Antibody design against an S1 motif domain

The target is an S1 motif domain-containing protein from Actinomycetes, possibly one domain of a longer chain. The site spans strands, loops and helices, mixing aromatic, aliphatic and charged side chains.

Target: MGSLVVGRVVAIFNWGVIVDIGLSKVGLIDALYVDDEDKYEPGAEVAAYLESLDSMKDKYILRPPHQTSLAERLRNKGYDV

Starting antibody Fv: VH: QVQLQQPGAELVKPGASVKLSCKASGYTFIDYSINWVKQRPGQGLEWIGNIITFNGKTNYNERFKSKATLTVDTSSSTAYMQLSSLTSDDSAVYYCAREEGDPGGFDYWGQGTLVTVSA VL: EIVMTQAAPSVPVTPGESVSISCRSSKSLEVADGTYYLYWFLQRPGQSPQLLIYRNSNRASGVPDRFSGSGSGTAFTLRISRVEAEDVGVYYCLQEFYRQATFGAGTKLELK

H: and L: mark the antibody's heavy and light chains, each numbered sequentially; unprefixed residues belong to the target. All structures and binding effects here come from calculation, not experiment.

What do L:Y39→I and L:F97→I do? The tyrosine grazes W15, and the phenylalanine rests against A11 and F13.

Result: A large predicted loss, with no reliable binding pose. Isoleucine may be a poor substitute for a flat ring here, though either change could be responsible.

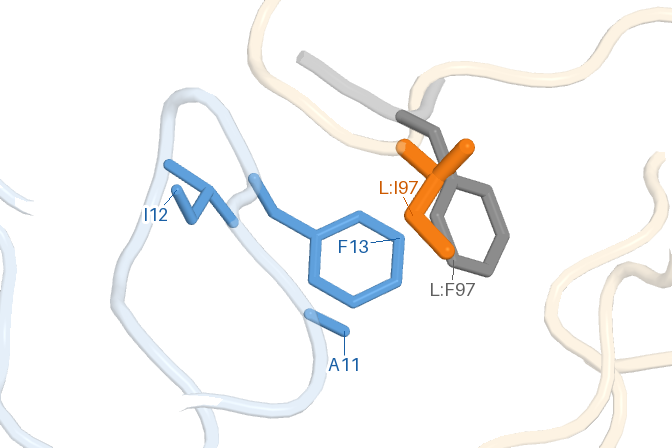
L:F97→I beside A11, I12 and F13, with the old side chain gray, the new one orange and target residues blue. In every panel, a dashed line is a polar contact in that particular model; the text follows the consensus of the predictions, so the two can differ.

How do L:Y37→F, L:R55→Y and L:E96→I fare? L:Y37 lies against F13 and W15 and hydrogen-bonds to K59, L:R55 sits near the similarly charged K59, and L:E96 touches F13.

Result: The modelled interaction gets far weaker, and its geometry is uncertain. Losing the hydroxyl that reaches K59 is one possible cause.

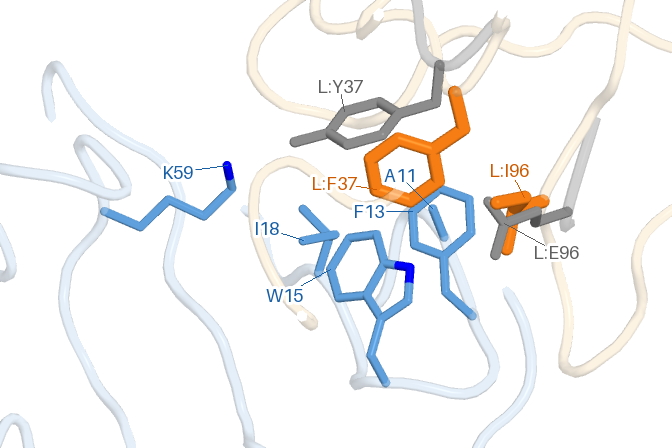
L:Y37→F and L:E96→I, overlaid on the earlier pose, near F13, W15 and K59.

What about H:K57→Y, H:D102→I and L:E96→I? H:K57 forms a salt bridge with D36. H:D102 forms one with K59 and also touches W15 and the target's K57, while L:E96 meets F13.

Result: The set is predicted to be severely damaging, leaving no dependable pose. Removing two charge pairs at once may contribute.

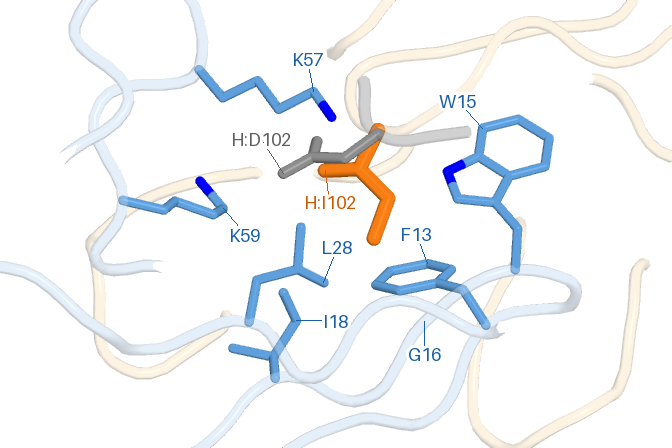
H:D102→I among W15, L28, K57 and K59.

What happens with L:R99→D alone? The arginine lies along I12, F13 and N14, sharing a backbone hydrogen bond with I12.

Result: Predicted binding falls sharply, and the antibody cannot be placed with confidence. A short acid probably cannot cover this stretch as arginine does.

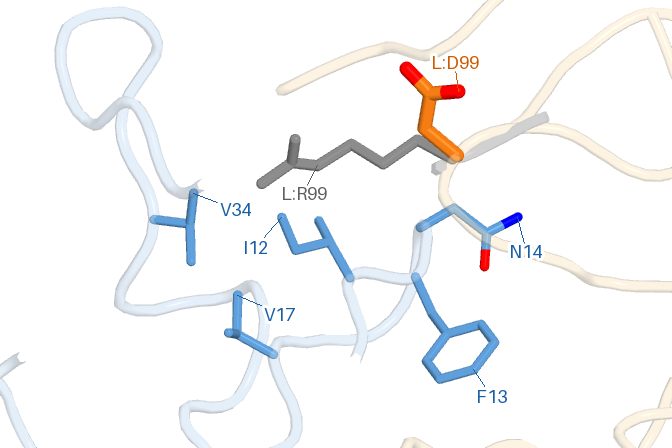
L:R99→D near I12, F13 and N14.

What does H:D31→L do? This CDR-H1 aspartate makes no lasting contact with the target.

Result: A predicted gain, making this the running best. Leucine reaches L74, and H:T28 now meets Y79, although two contacts elsewhere fade. A nonpolar side chain likely suits this greasy helix surface better than a charge.

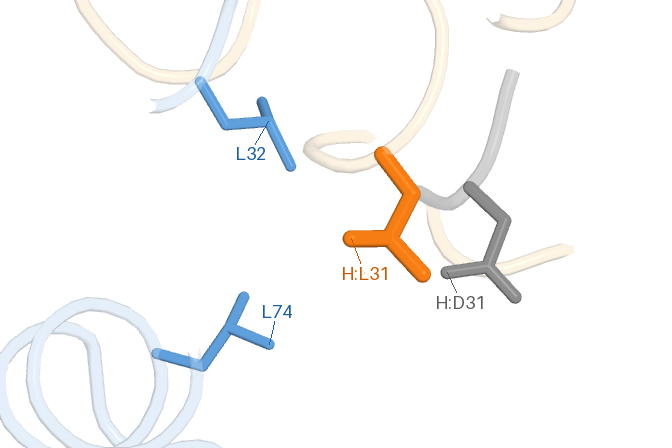
H:D31→L beside L32 and L74.

With H:L31 in place, how do H:N50→R and L:Y98→D fare? The asparagine touches N14; the tyrosine rests on P42 and bonds to I12 through its backbone.

Result: The pair is predicted to impair binding. Arginine reaches W15 and bonds to the N14 backbone, but H:N59 loses its bond to N14. Aspartate keeps the I12 bond, while contacts with P42 and between L:R99 and F13 disappear. These losses may outweigh the additions.

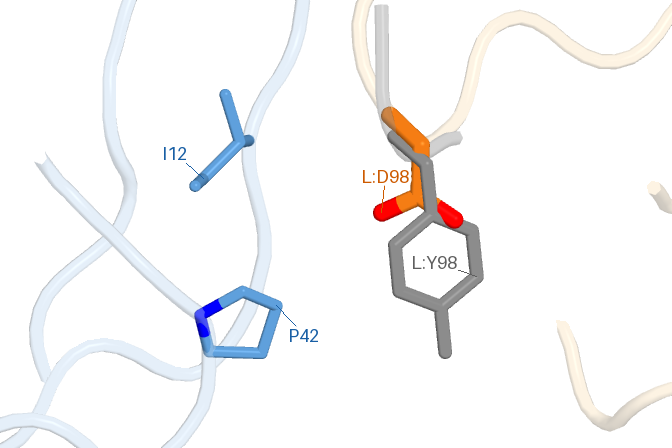
L:Y98→D with I12 and P42.

What follows from H:G101→D and L:D33→S? The glycine brushes W15, and the aspartate contacts V26.

Result: Both together are predicted to be tolerated, and the running best stands. H:D101 meets W15 and pairs with K57 but lies close to the acidic D30, while serine lets go of V26. The effects may cancel.

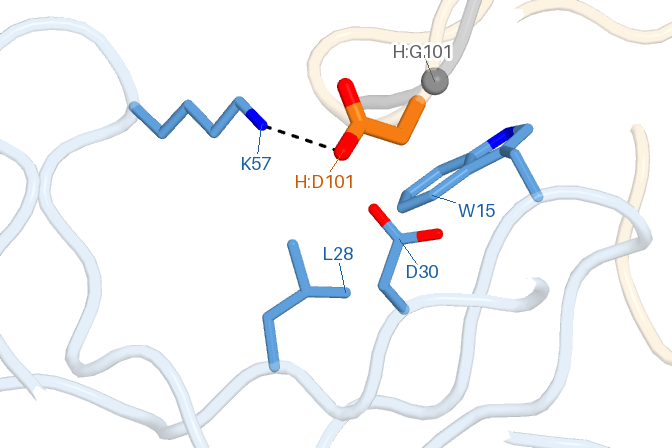
H:G101→D among W15, D30 and K57.

What of H:N50→D, H:F54→Y and H:D102→Y? H:N50 touches N14, H:F54 sits against L32, R73 and K77, and H:D102 pairs with K59.

Result: A large predicted loss, without a trustworthy pose. An added hydroxyl near L32 or the lost charge beside K59 could matter, but the causes cannot be separated.

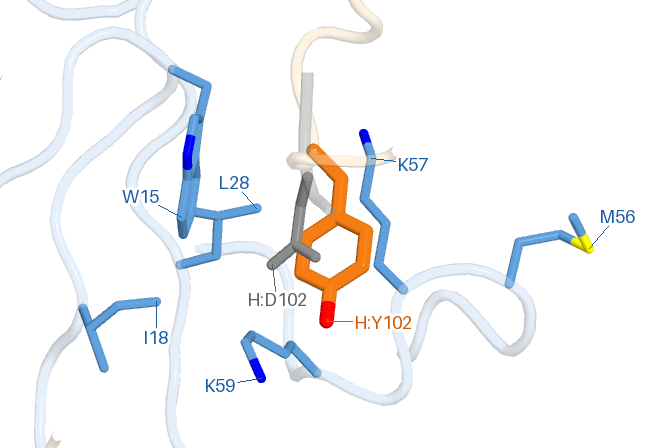
H:D102→Y near W15, K57 and K59.

How do H:G104→L, L:Y39→F and L:Y98→D turn out? The first two positions only skim W15, while L:Y98 covers P42.

Result: The modelled interaction gets weaker. Neither leucine nor phenylalanine holds a target contact. As before with L:D98, the P42 contact goes and L:R99 leaves F13, suggesting that the tyrosine supports this part of CDR-L3.

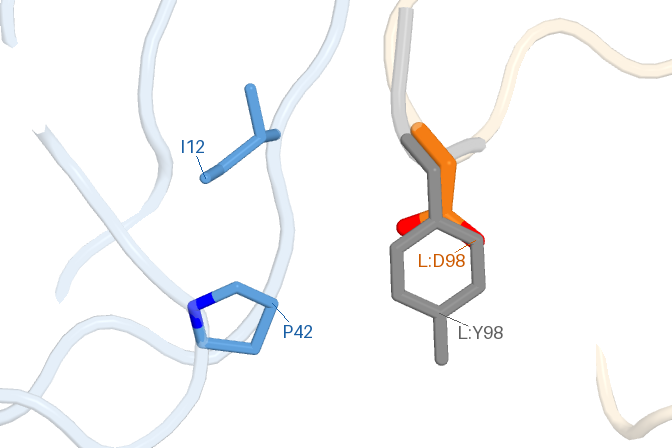
L:Y98→D next to I12 and P42.

What do H:E99→Y, H:D102→G and H:G104→S do to CDR-H3? All three original residues meet W15, the glycine only faintly, and H:D102 also pairs with K59.

Result: They are predicted to impair binding greatly, and no convincing pose emerges. Removing two acids with no replacement may leave the lysines without a partner.

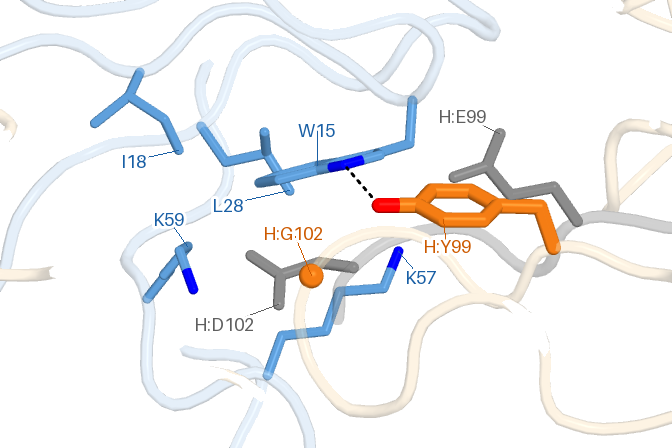
H:D102→G and H:E99→Y around W15, K57 and K59.

What about H:D102→Q, L:V31→I and L:R99→L? The aspartate pairs with K59, the valine touches F13, and the arginine runs along I12 to N14.

Result: Another large predicted loss, with placement unresolved. Glutamine cannot form the salt bridge and leucine lacks arginine's reach, so either may contribute.

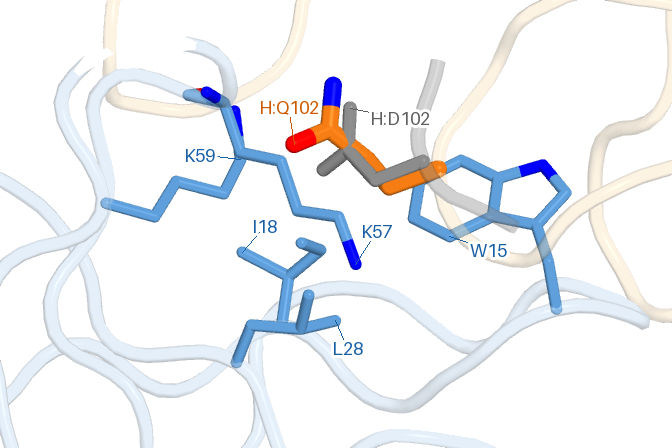
H:D102→Q beside W15, K57 and K59.

How do H:I30→M and L:R55→N fare? Isoleucine nestles against L74, K77 and Y79, while arginine sits near the positive K59.

Result: The pair is predicted to be damaging. Methionine keeps K77 and Y79 but misses L74, and L:V31 slips off F13. Asparagine removes the likely repulsion, apparently without making up for the lost packing.

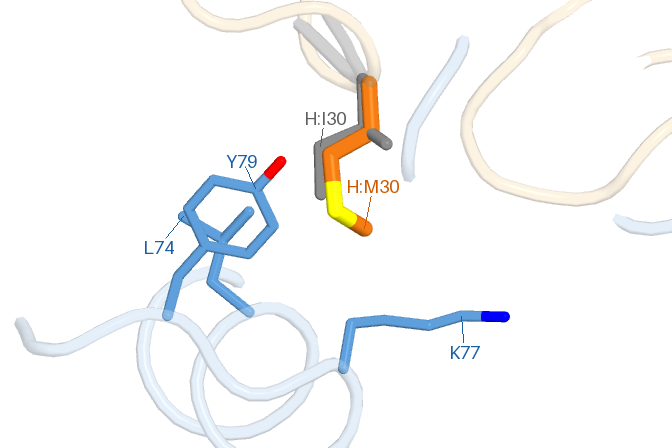
H:I30→M with L74, K77 and Y79.

What does L:Y37→N do alone? The ring contacts F13 and W15, and its hydroxyl bonds to K59.

Result: The modelled interaction gets much weaker, with no credible pose. Asparagine is probably too short to serve both the aromatic surface and the lysine.

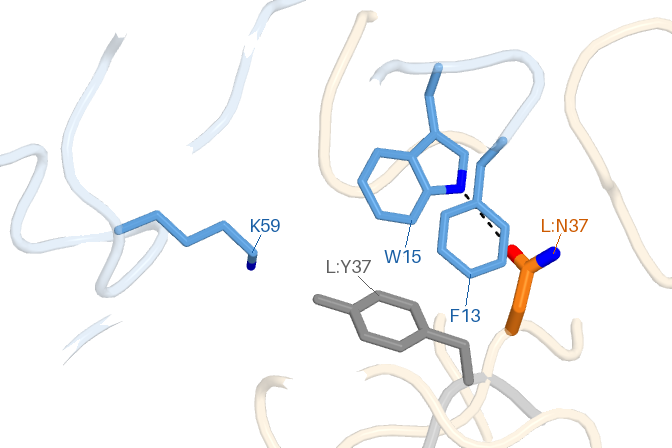
L:Y37→N near F13, W15 and K59.

What comes of H:N59→F and L:A32→I? The asparagine hydrogen-bonds to N14, and the alanine touches V10.

Result: Predicted binding is essentially unchanged, so neither is kept. Phenylalanine leans on N14 and isoleucine adds D20 and V26, but other residues lose contacts with A11, F13 and W15. The extra bulk seems merely to redistribute packing.

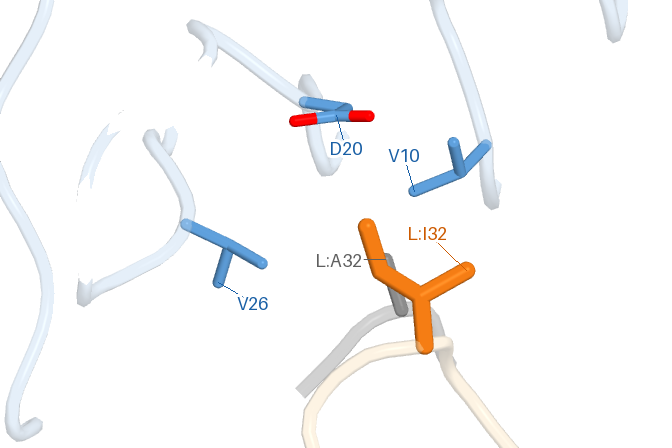
L:A32→I among V10, D20 and V26.

What about H:K57→R, H:D102→G and H:P103→E? In the running best, H:K57 only skims V34, D35, D36 and D38. H:D102 pairs with K59, and the proline grazes W15.

Result: The trio is predicted to be advantageous and becomes the running best. Arginine touches V34 and bonds to its backbone, glycine's backbone bonds to K59, and glutamate lies against the target's K57. Unlike the earlier designs replacing H:D102, this one supplies an acid next door, which may explain the difference.

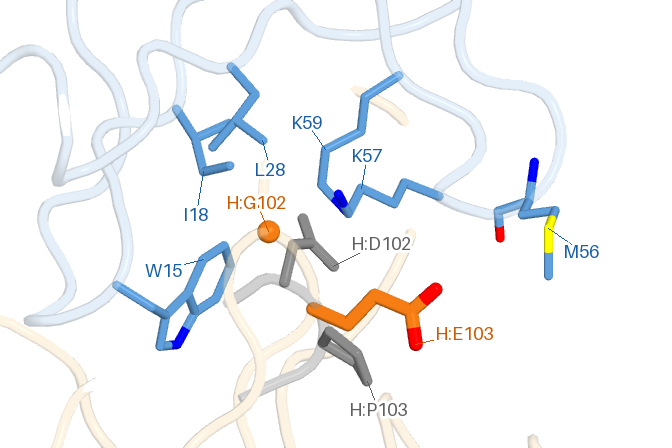
H:D102→G and H:P103→E near W15, K57 and K59.

On that background, what do H:E100→M and H:G101→R do? Both original residues brush W15, and the glycine also skims K57.

Result: The pair is predicted to improve binding and is carried forward. H:R101 forms a salt bridge with D30, while H:R57 now pairs with D36 and H:E103 with K59. Methionine still only grazes W15. Better charge matching is the likely reason, though neither change is tested alone.

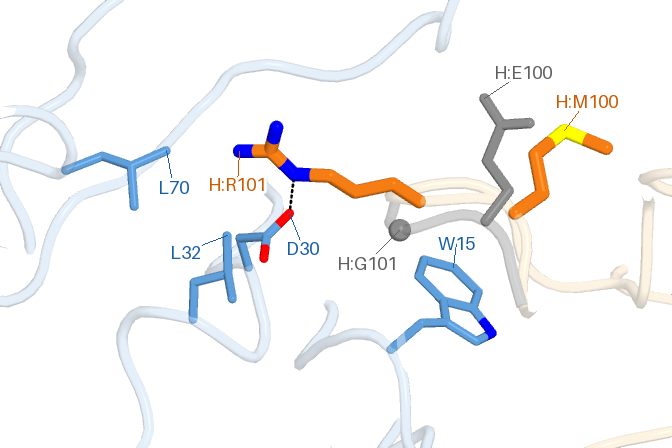
H:G101→R and H:E100→M around W15, D30 and L70.

How do H:G102→D and L:R99→D fare? The glycine's backbone bonds to K59, and the arginine covers I12, F13 and N14.

Result: A predicted loss. H:D102 pairs with K57 but approaches the negative D30. L:D99 retains hydrogen bonds to I12 and N14 yet gives up arginine's packing, which fits its earlier predicted cost.

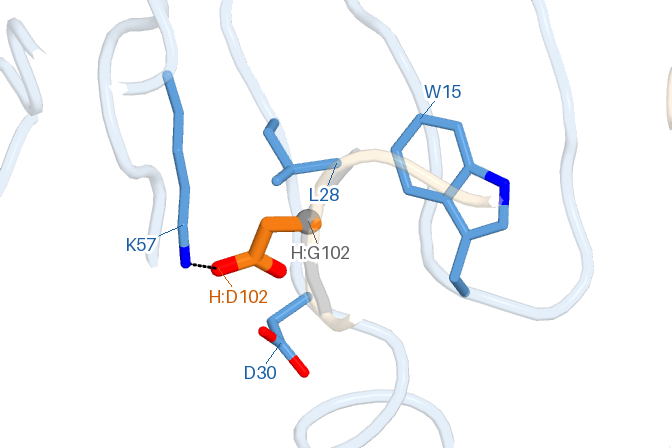
H:G102→D beside L28, D30 and K57.

The best design overall carries H:D31→L, H:K57→R, H:E100→M, H:G101→R, H:D102→G and H:P103→E, with the light chain unchanged. It is predicted to bind far better than the start, with a confidently modelled interface.

Final design: VH: QVQLQQPGAELVKPGASVKLSCKASGYTFILYSINWVKQRPGQGLEWIGNIITFNGRTNYNERFKSKATLTVDTSSSTAYMQLSSLTSDDSAVYYCAREMRGEGGFDYWGQGTLVTVSA VL: EIVMTQAAPSVPVTPGESVSISCRSSKSLEVADGTYYLYWFLQRPGQSPQLLIYRNSNRASGVPDRFSGSGSGTAFTLRISRVEAEDVGVYYCLQEFYRQATFGAGTKLELK

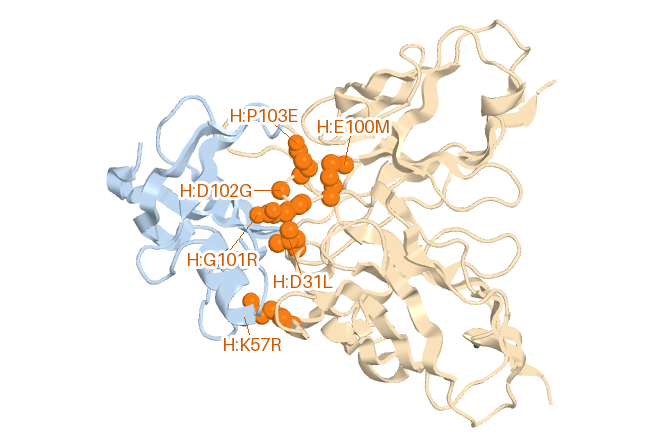
The whole final complex, target pale blue and binder pale orange, with side chains that differ from the start as orange spheres.

What does this target want from a binder? Around I12 to W15, the predictions favor a tyrosine at L:37 and a long arginine at L:99, the two clearest requirements. The rings of L:F97 and L:Y98 also look worth keeping, though they were changed only in combination. The surface formed by L32, L74 and Y79 suits nonpolar side chains: H:I30, H:L31 and H:F54.

Around the charged residues, the predictions favor arginines at H:57 and H:101 facing D36 and D30, and a glycine at H:102 followed by an acid at H:103 for K57 and K59. They argue against short polar replacements at L:37 and L:99 and against leaving those lysines without an acidic partner, and they show no benefit in designs that place an acid close to D30.